# Designing a minibinder for an HTH marR-type domain-containing protein

Target sequence: MNRFRAHSDPDDALDVLTEVVERIEVMWERSRGASPAPLSASQLRAMFVLERFPQMNLRALTEQLDSTPPSVSRLCDRLEAVGFLDRSLSPNSRREVELRLSERGRTYLSDLRSRRREHVRGLIEAMPASARTALVEGLLALRDTAVVPDAPRQEPGTQSA

Starting binder: DDEDLSFFAEILFALMQLLASIAEKTDSEKTKKRAAKLMKRLRFQLYQFDDDDDNEEFNELIQLAQSFVKKYS

In silico complex, binder last:
């Protein structure tokens, strides 16, 4: 029996990884729907970006979300209406509105993260210990075989002490 | 406990690195775009683990994902 199966082809590997990513997304969707005040996936993405990047304007948020300005503007309107987003005029630009996550928005994300961490812990605890070990060993073996990009080393030989 | 969350984060980390490796090795622009699209989707899952960890590994992984999405999408 040939040991070279579908995973040696890049497109076949991506097919498998697509399925894995989809199953992770379904898992998160189910946990989101159980929240007392559920937000859409797009609303959550915007909130996570605003939490991570404190000086955000509409253009930058649109780029981070890979979306369009009208769609992101409406998304921000809805988040502001529920009290999760604050807008203010930038002191450095007459035409720019600064977007920030409100305190209520930060609390919402903190609570969501806590629930999702408990969910993940439950799933991992339900796995047989041998399955967890085999998964870790498989991922480490794959990592050691694959070429891992070195983000700071794309220009080797330019480093000096 | 924190060990279970670290295990899941390592799986996500390894998946992201694997996608980056596929995107770098292939000559197919279609395959690069497929990989970048998956990296974009997976990147948002990683944001959920950022708030409690003083962990530069997550920041570097997020920056790597953003870099690949920008370069290949």
């Amino acid at each position: 029996m040939n040991r070279f199966r579908a995973h040696s082809d890049p497109d076949d590997a991506l097919d498998v990884l697509t399925e894995v990513v989809e199953r992770i997304e379904v898992m998160w969707e189910r946990s989101r729907g159980a929240s007392p005040a559920p937000l859409s996936a797009s609303q959550l993405r915007a909130m996570f970006v605003l939490e991570r990047f404190p000086q955000m304007n509409l253009r930058a948020l649109t780029e981070q979300l890979d979306s369009t300005p009208p769609s992101v503007s409406r998304l921000c309107d809805r988040l502001e209406a529920v009290g999760f987003l604050d807008r203010s005029l930038s002191p450095n630009s007459r035409r720019e509105v600064e977007l920030r996550l409100s305190e209520r928005g930060r609390t919402y994300l903190s609570d969501l993260r806590s629930r999702r961490r408990e969910h993940v812990r439950g799933l991992i605890e339900a796995m047989p210990a041998s399955a967890r070990t085999a998964l870790v060993e498989g991922l480490l073996a794959l990592r050691d075989t694959a070429v891992v990009p070195d983000a700071p080393r794309q220009e080797p030989g330019t480093q000096s002490a | 406990d924190d060990e279970d969350l670290s295990f899941f984060a390592e799986i996500l980390f390894a998946l992201m690195q694997l996608l980056a490796s596929i995107a770098e090795k292939t000559d197919s622009e279609k395959t690069k775009k497929r990989a970048a699209k998956l990296m974009k989707r997976l990147r948002f899952q990683l944001y959920q683990f950022d708030d409690d960890d003083d962990n530069e590994e997550f920041n570097e992984l997020i920056q790597l994902a953003q870099s690949f999405v920008k370069k290949y999408s």

All structures and effects on binding here are a model's presumably reasonable guesses, not measurements.

## 1. F8→E and E24→D

What do F8→E and E24→D, both in the binder's first helix, do to the starting design, our reference?

Result: Predicted affinity decreases, and the variant has no reliable pose. F8 rested against target W28 and V120, while E24 only grazed target P149. A charge on that hydrophobic patch is the likelier cause, though neither substitution is tested alone.

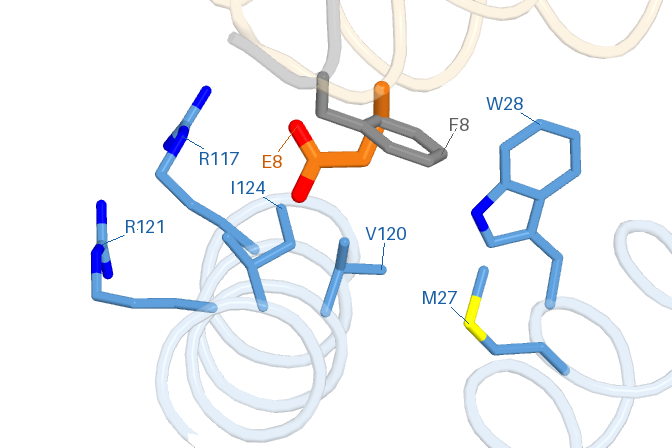
F8→E near target W28 and V120, with the old side chain gray, the new one orange and target residues blue. Dashes in these pictures mark polar contacts in a single prediction; the text goes by what most predictions agree on, which may be fewer bonds.

## 2. F7→L and K40→R

What happens with F7→L in helix 1 and K40→R in helix 2?

Result: Predicted affinity is about the same, so the reference stays. F7 touched target I124, R132, L135 and V136; the smaller leucine reaches only V136. R40 still touches target D66 but loses lysine's salt bridge and sits near the like-charged target R45. The contacts do not explain why these losses are tolerated.

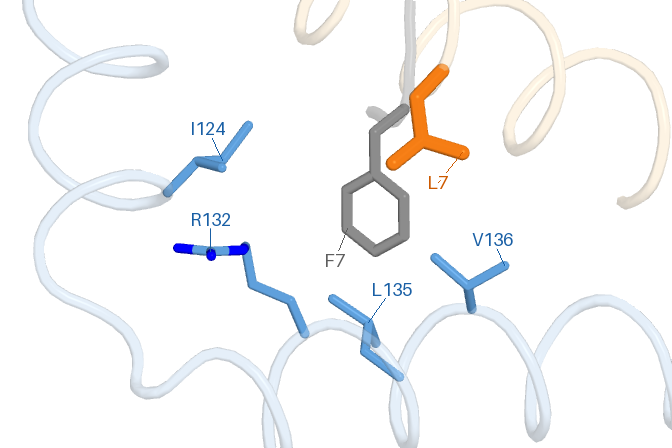
F7→L beside target I124, R132, L135 and V136.

## 3. R34→Y and L38→S

How does helix 2 respond to R34→Y with L38→S?

Result: Predicted affinity is much lower, and the binder cannot be placed with confidence. R34 formed salt bridges with target D11 and D15, and L38 lay against target L17, T18 and V21. Tyrosine lacks the charge and serine the hydrophobic bulk, so either could be responsible.

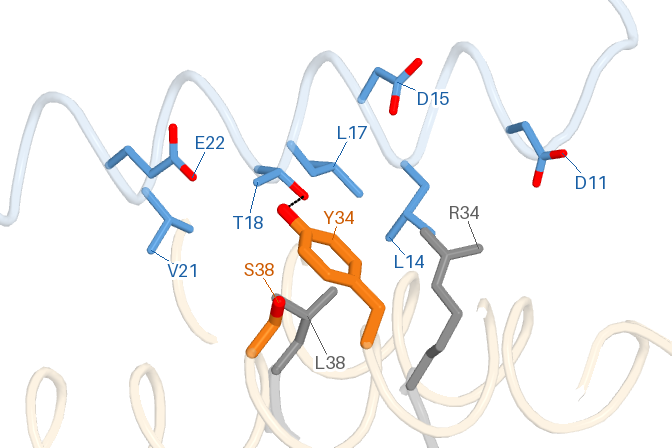
R34→Y and L38→S near target D11, D15, L17, T18 and V21.

## 4. R34→L and Q48→N

What about R34→L together with Q48→N, farther along helix 2?

Result: The variant greatly underperforms in silico, with an uncertain pose. Leucine cannot replace R34's salt bridges. Q48 touched target F48 and hydrogen-bonded to target R116, which the shorter asparagine may not reach. Both variants lacking R34 fare poorly, suggesting that its charge matters, but each carries a second substitution.

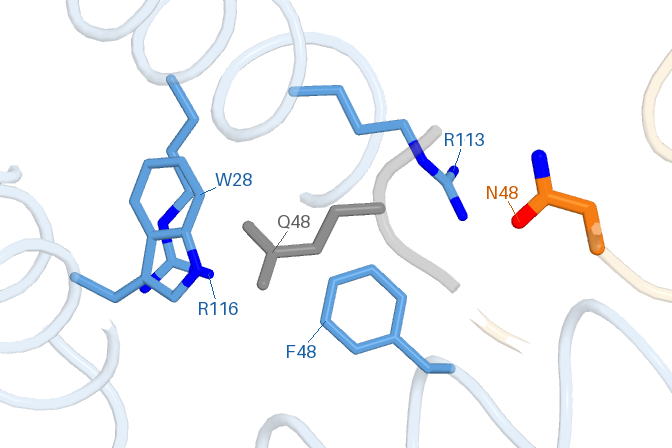
Q48→N, overlaid on the reference pose, near target F48, R113 and R116.

## 5. I22→D and F68→M

What follows from I22→D in helix 1 and F68→M in helix 3?

Result: Predicted affinity decreases sharply, and no dependable pose emerges. I22 met target L14, and F68 met target P149. Methionine stays hydrophobic, whereas aspartate is charged and a poor helix former, making I22→D the stronger suspect.

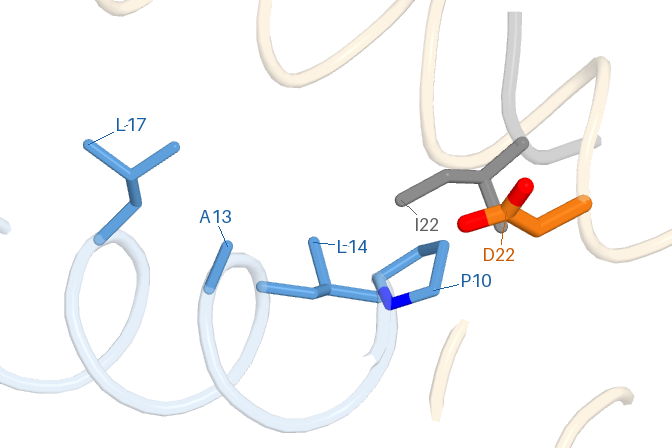
I22→D near target P10, A13 and L14.

## 6. F49→K

What does F49→K, at the end of helix 2, do alone?

Result: Predicted affinity is far lower, and the binder's placement becomes uncertain. F49 leaned on target W28. Lysine probably fails to replace this aromatic contact, and it brings positive charge toward an arginine-rich part of the target.

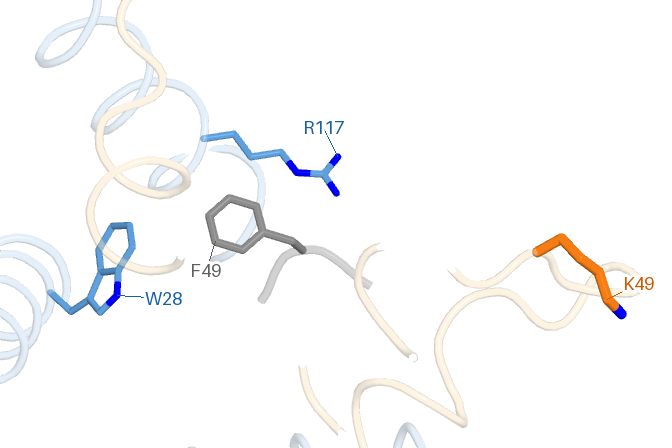
F49→K, overlaid on the reference pose, near target W28 and R117.

## 7. F8→M and F49→E

How do F8→M and F49→E fare together?

Result: This variant also underperforms badly in silico and lacks a trustworthy pose. Both phenylalanines touched target W28. With either charge at binder position 49 now faring poorly, the missing ring seems a better explanation than repulsion alone, although F8→M may contribute here.

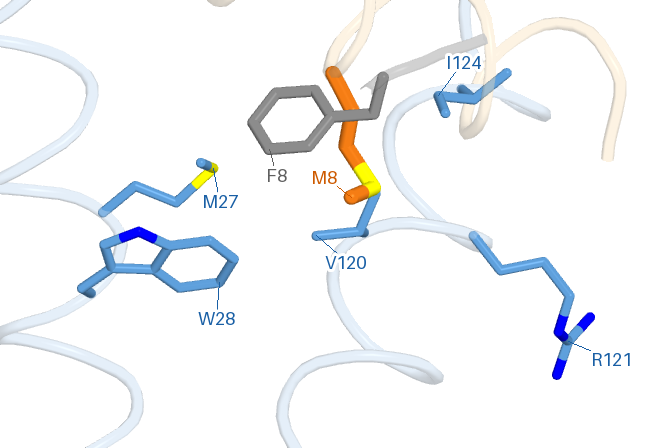
F8→M, overlaid on the reference pose, near target M27, W28 and V120.

## 8. Y47→I and D53→P

What comes of Y47→I in helix 2 and D53→P in the following loop?

Result: Predicted affinity increases, and this variant becomes the reference. I47 keeps tyrosine's contacts with target F48 and R52 and its backbone hydrogen bond to target R113, while adding target V49 and F53. Binder F49 gains a backbone bond to R113, though binder Q45 loses nonpolar contact with target W28.

Isoleucine may fit this largely hydrophobic patch better. Neither residue at binder position 53 steadily touches the target, but proline could stiffen the loop, so the credit remains open.

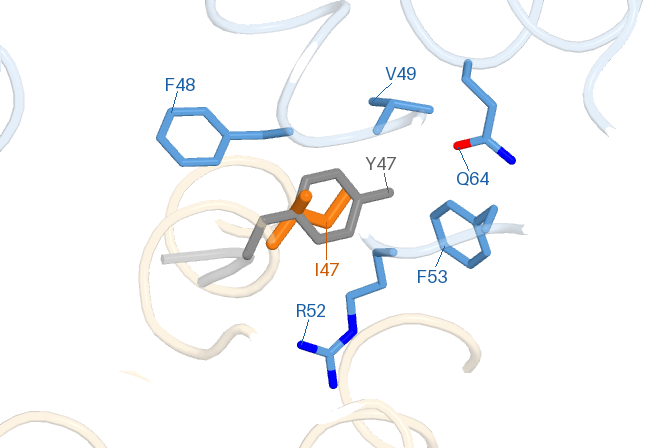
Y47→I among target F48, V49, R52 and F53.

## 9. L19→F and L38→I

What if helix 1 takes L19→F and helix 2 takes L38→I?

Result: Predicted affinity decreases greatly, so both are dropped. F19 adds target L14 to its contact with target L17, while I38 loses L17 and keeps target T18 and V21. Binder T31 loses target P10, and binder Q45 trades its hydrogen bond to target W28 for nonpolar contact. Shape seems to matter as well as hydrophobicity: the ring may crowd the site, or isoleucine may fill it poorly.

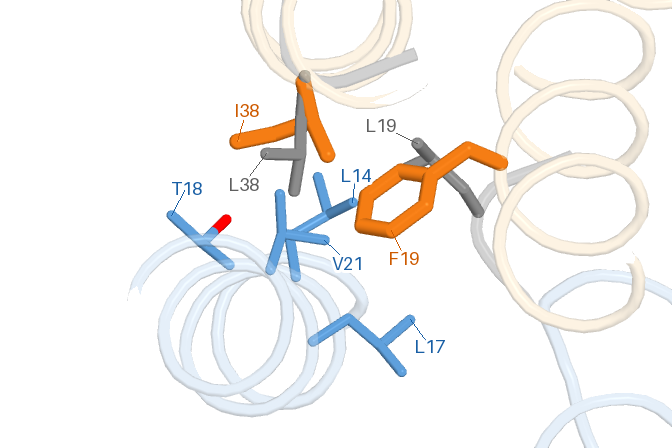
L38→I and L19→F near target L14, L17, T18 and V21.

## 10. D4→R and L42→E

How do D4→R in helix 1 and L42→E in helix 2 affect the design?

Result: Predicted affinity is much lower, with no reliable placement. D4 lay against target R121 and I124, near E125. Arginine could relieve repulsion from E125 but introduce it with R121. L42 touched target V21, a poor partner for glutamate. The two effects cannot be separated.

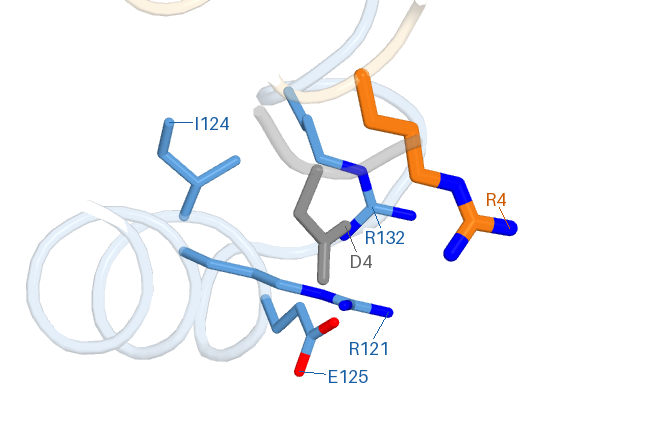
D4→R near target R121, I124, E125 and R132.

## 11. Q45→I

What is the effect of Q45→I in helix 2?

Result: The variant outperforms the reference in silico and replaces it. I45 keeps the contact with target I24 but gives up glutamine's hydrogen bond to target W28, and binder A14 loses target L139. Contacts alone do not explain the gain; a nonpolar side chain may simply be cheaper to bury beside I24.

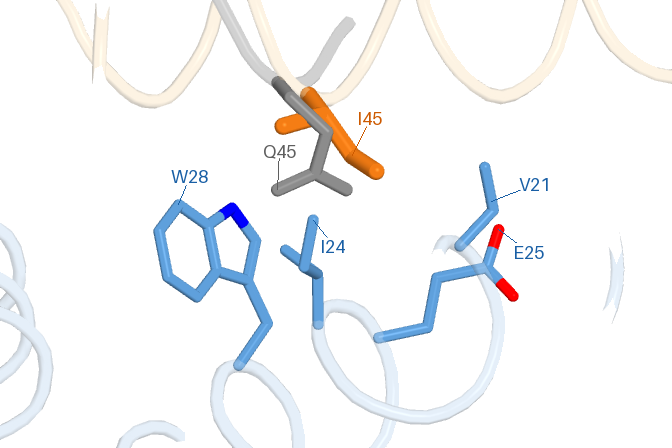
Q45→I beside target V21, I24, E25 and W28.

## 12. L18→Q

And what of L18→Q in helix 1?

Result: Predicted affinity decreases steeply, and the pose is in doubt. L18 made a leucine-to-leucine contact with target L17. Glutamine is similar in size but polar, so this position probably needs a hydrophobic side chain. L18 stays.

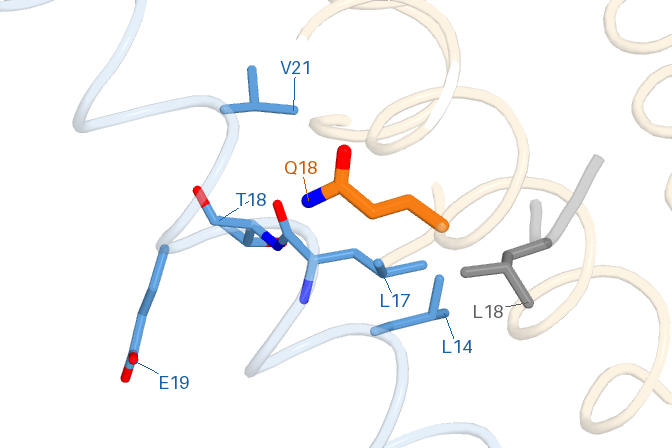
L18→Q, overlaid on the reference pose, near target L14, L17 and V21.

## 13. I47→Y

What happens when I47→Y restores the original residue?

Result: Predicted affinity is lower, so I47 stays. Tyrosine keeps the backbone bond to target R113 but loses target F48 and V49. Binder K40, R43 and F44 also lose contacts with target D66, Q64 and L65, respectively, although binder A14 regains target L139. This single substitution supports isoleucine's role in variant 8, perhaps because it lets helix 2 sit closer.

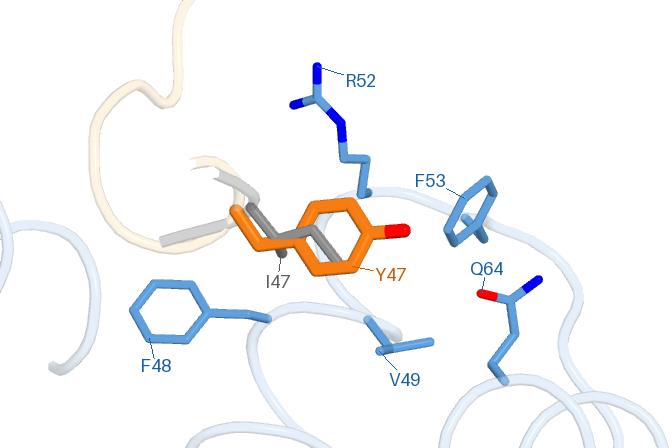
I47→Y among target F48, V49, R52 and Q64.

## 14. L19→V and Q48→E

Where do L19→V and Q48→E take the design?

Result: Predicted affinity is higher, giving a new reference. E48 retains contacts with target W28, F48 and R113, turns the hydrogen bond with target R116 into a salt bridge, and adds a hydrogen bond to W28. V19 only brushes target L17, while binder L5, F8 and I22 gain target R121, M27 and A13, respectively. The charge pairing is a plausible cause, but the smaller valine may also help helix 1 settle.

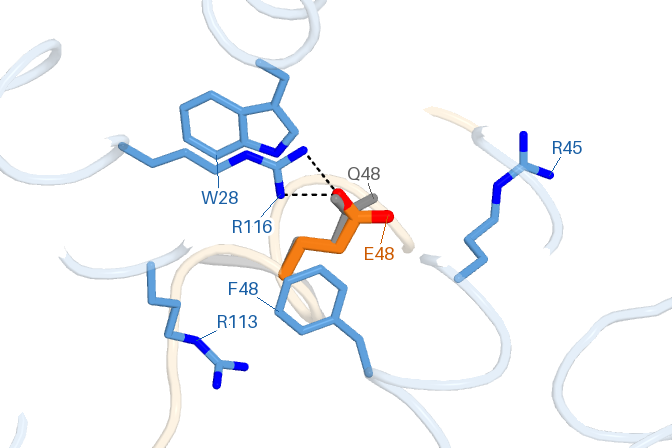
Q48→E near target W28, F48, R113 and R116.

## 15. N55→D

What does N55→D do in the loop before helix 3?

Result: Predicted affinity is essentially unchanged, and the reference stands. Both side chains only skim target R52, so the added charge apparently finds no firm partner. New contacts from binder F7, Q17 and I47 to target L139, L142 and V49 bring no clear benefit.

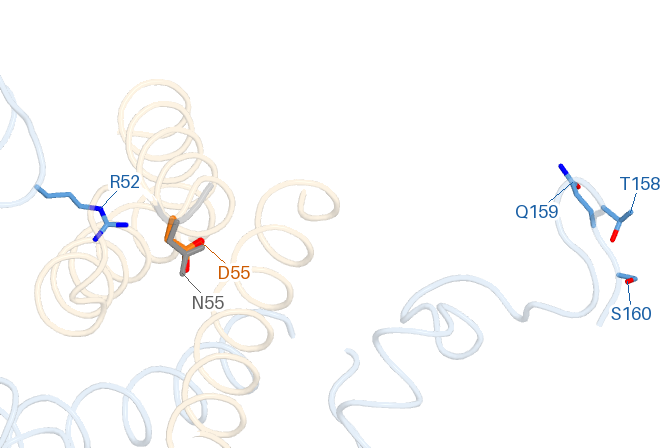
N55→D near target R52.

## 16. S6→A and E48→M

How does the binder respond to S6→A in helix 1 with E48→M?

Result: The variant underperforms in silico and is set aside. Binder position 6 has no lasting target contact either way. M48 still touches target W28 and F48 but loses the R116 salt bridge and the hydrogen bonds to W28 and R113. Binder I47 and D52 also lose backbone bonds, and binder L5 loses target R121. The missing carboxylate is the likelier cause.

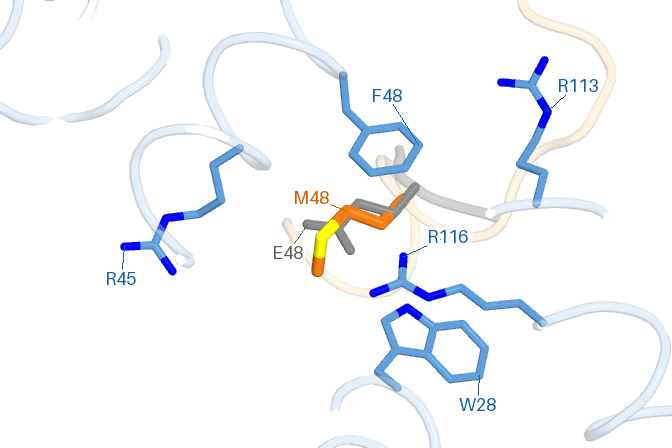
E48→M near target W28, F48, R113 and R116.

## What this target wants from a binder

The best design is variant 14, which carries L19→V, Q45→I, Y47→I, Q48→E and D53→P. Its predicted affinity is much higher than the starting design's, and its interface is modelled with confidence.

Final binder: DDEDLSFFAEILFALMQLVASIAEKTDSEKTKKRAAKLMKRLRFILIEFDDDPDNEEFNELIQLAQSFVKKYS

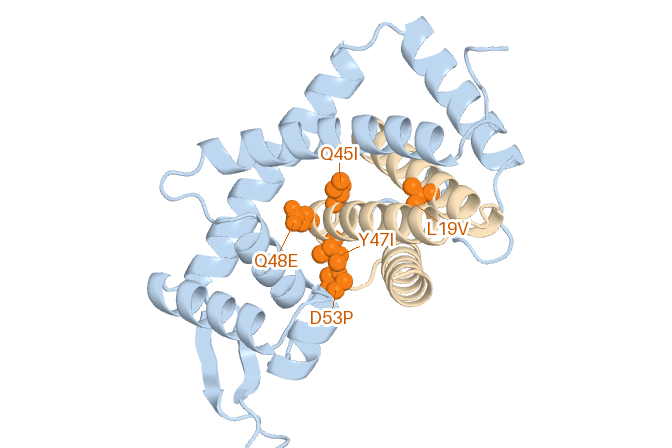
The final complex, with the target pale blue, the binder pale orange and side chains that differ from the start as orange spheres.

The predictions favor hydrophobic binder residues along the target's helices. Single substitutions support L18 against target L17, F49 against target W28, I45 against target I24, and isoleucine over tyrosine at 47 against target F48. Paired substitutions suggest, less firmly, keeping binder F8 by target W28 and V120, I22 by target L14, and L38 and L42 by target V21.

They also favor charges with a close partner: binder R34 with target D11 and D15, and binder E48 with target R116. Binder positions 7, 40 and 55 appear to tolerate the conservative substitutions tried.

The main thing to avoid, by these predictions, is a polar or charged side chain at one of the hydrophobic positions. Removing the charge at binder position 34 or 48 also looks costly, as does combining a bulky ring at 19 with isoleucine at 38.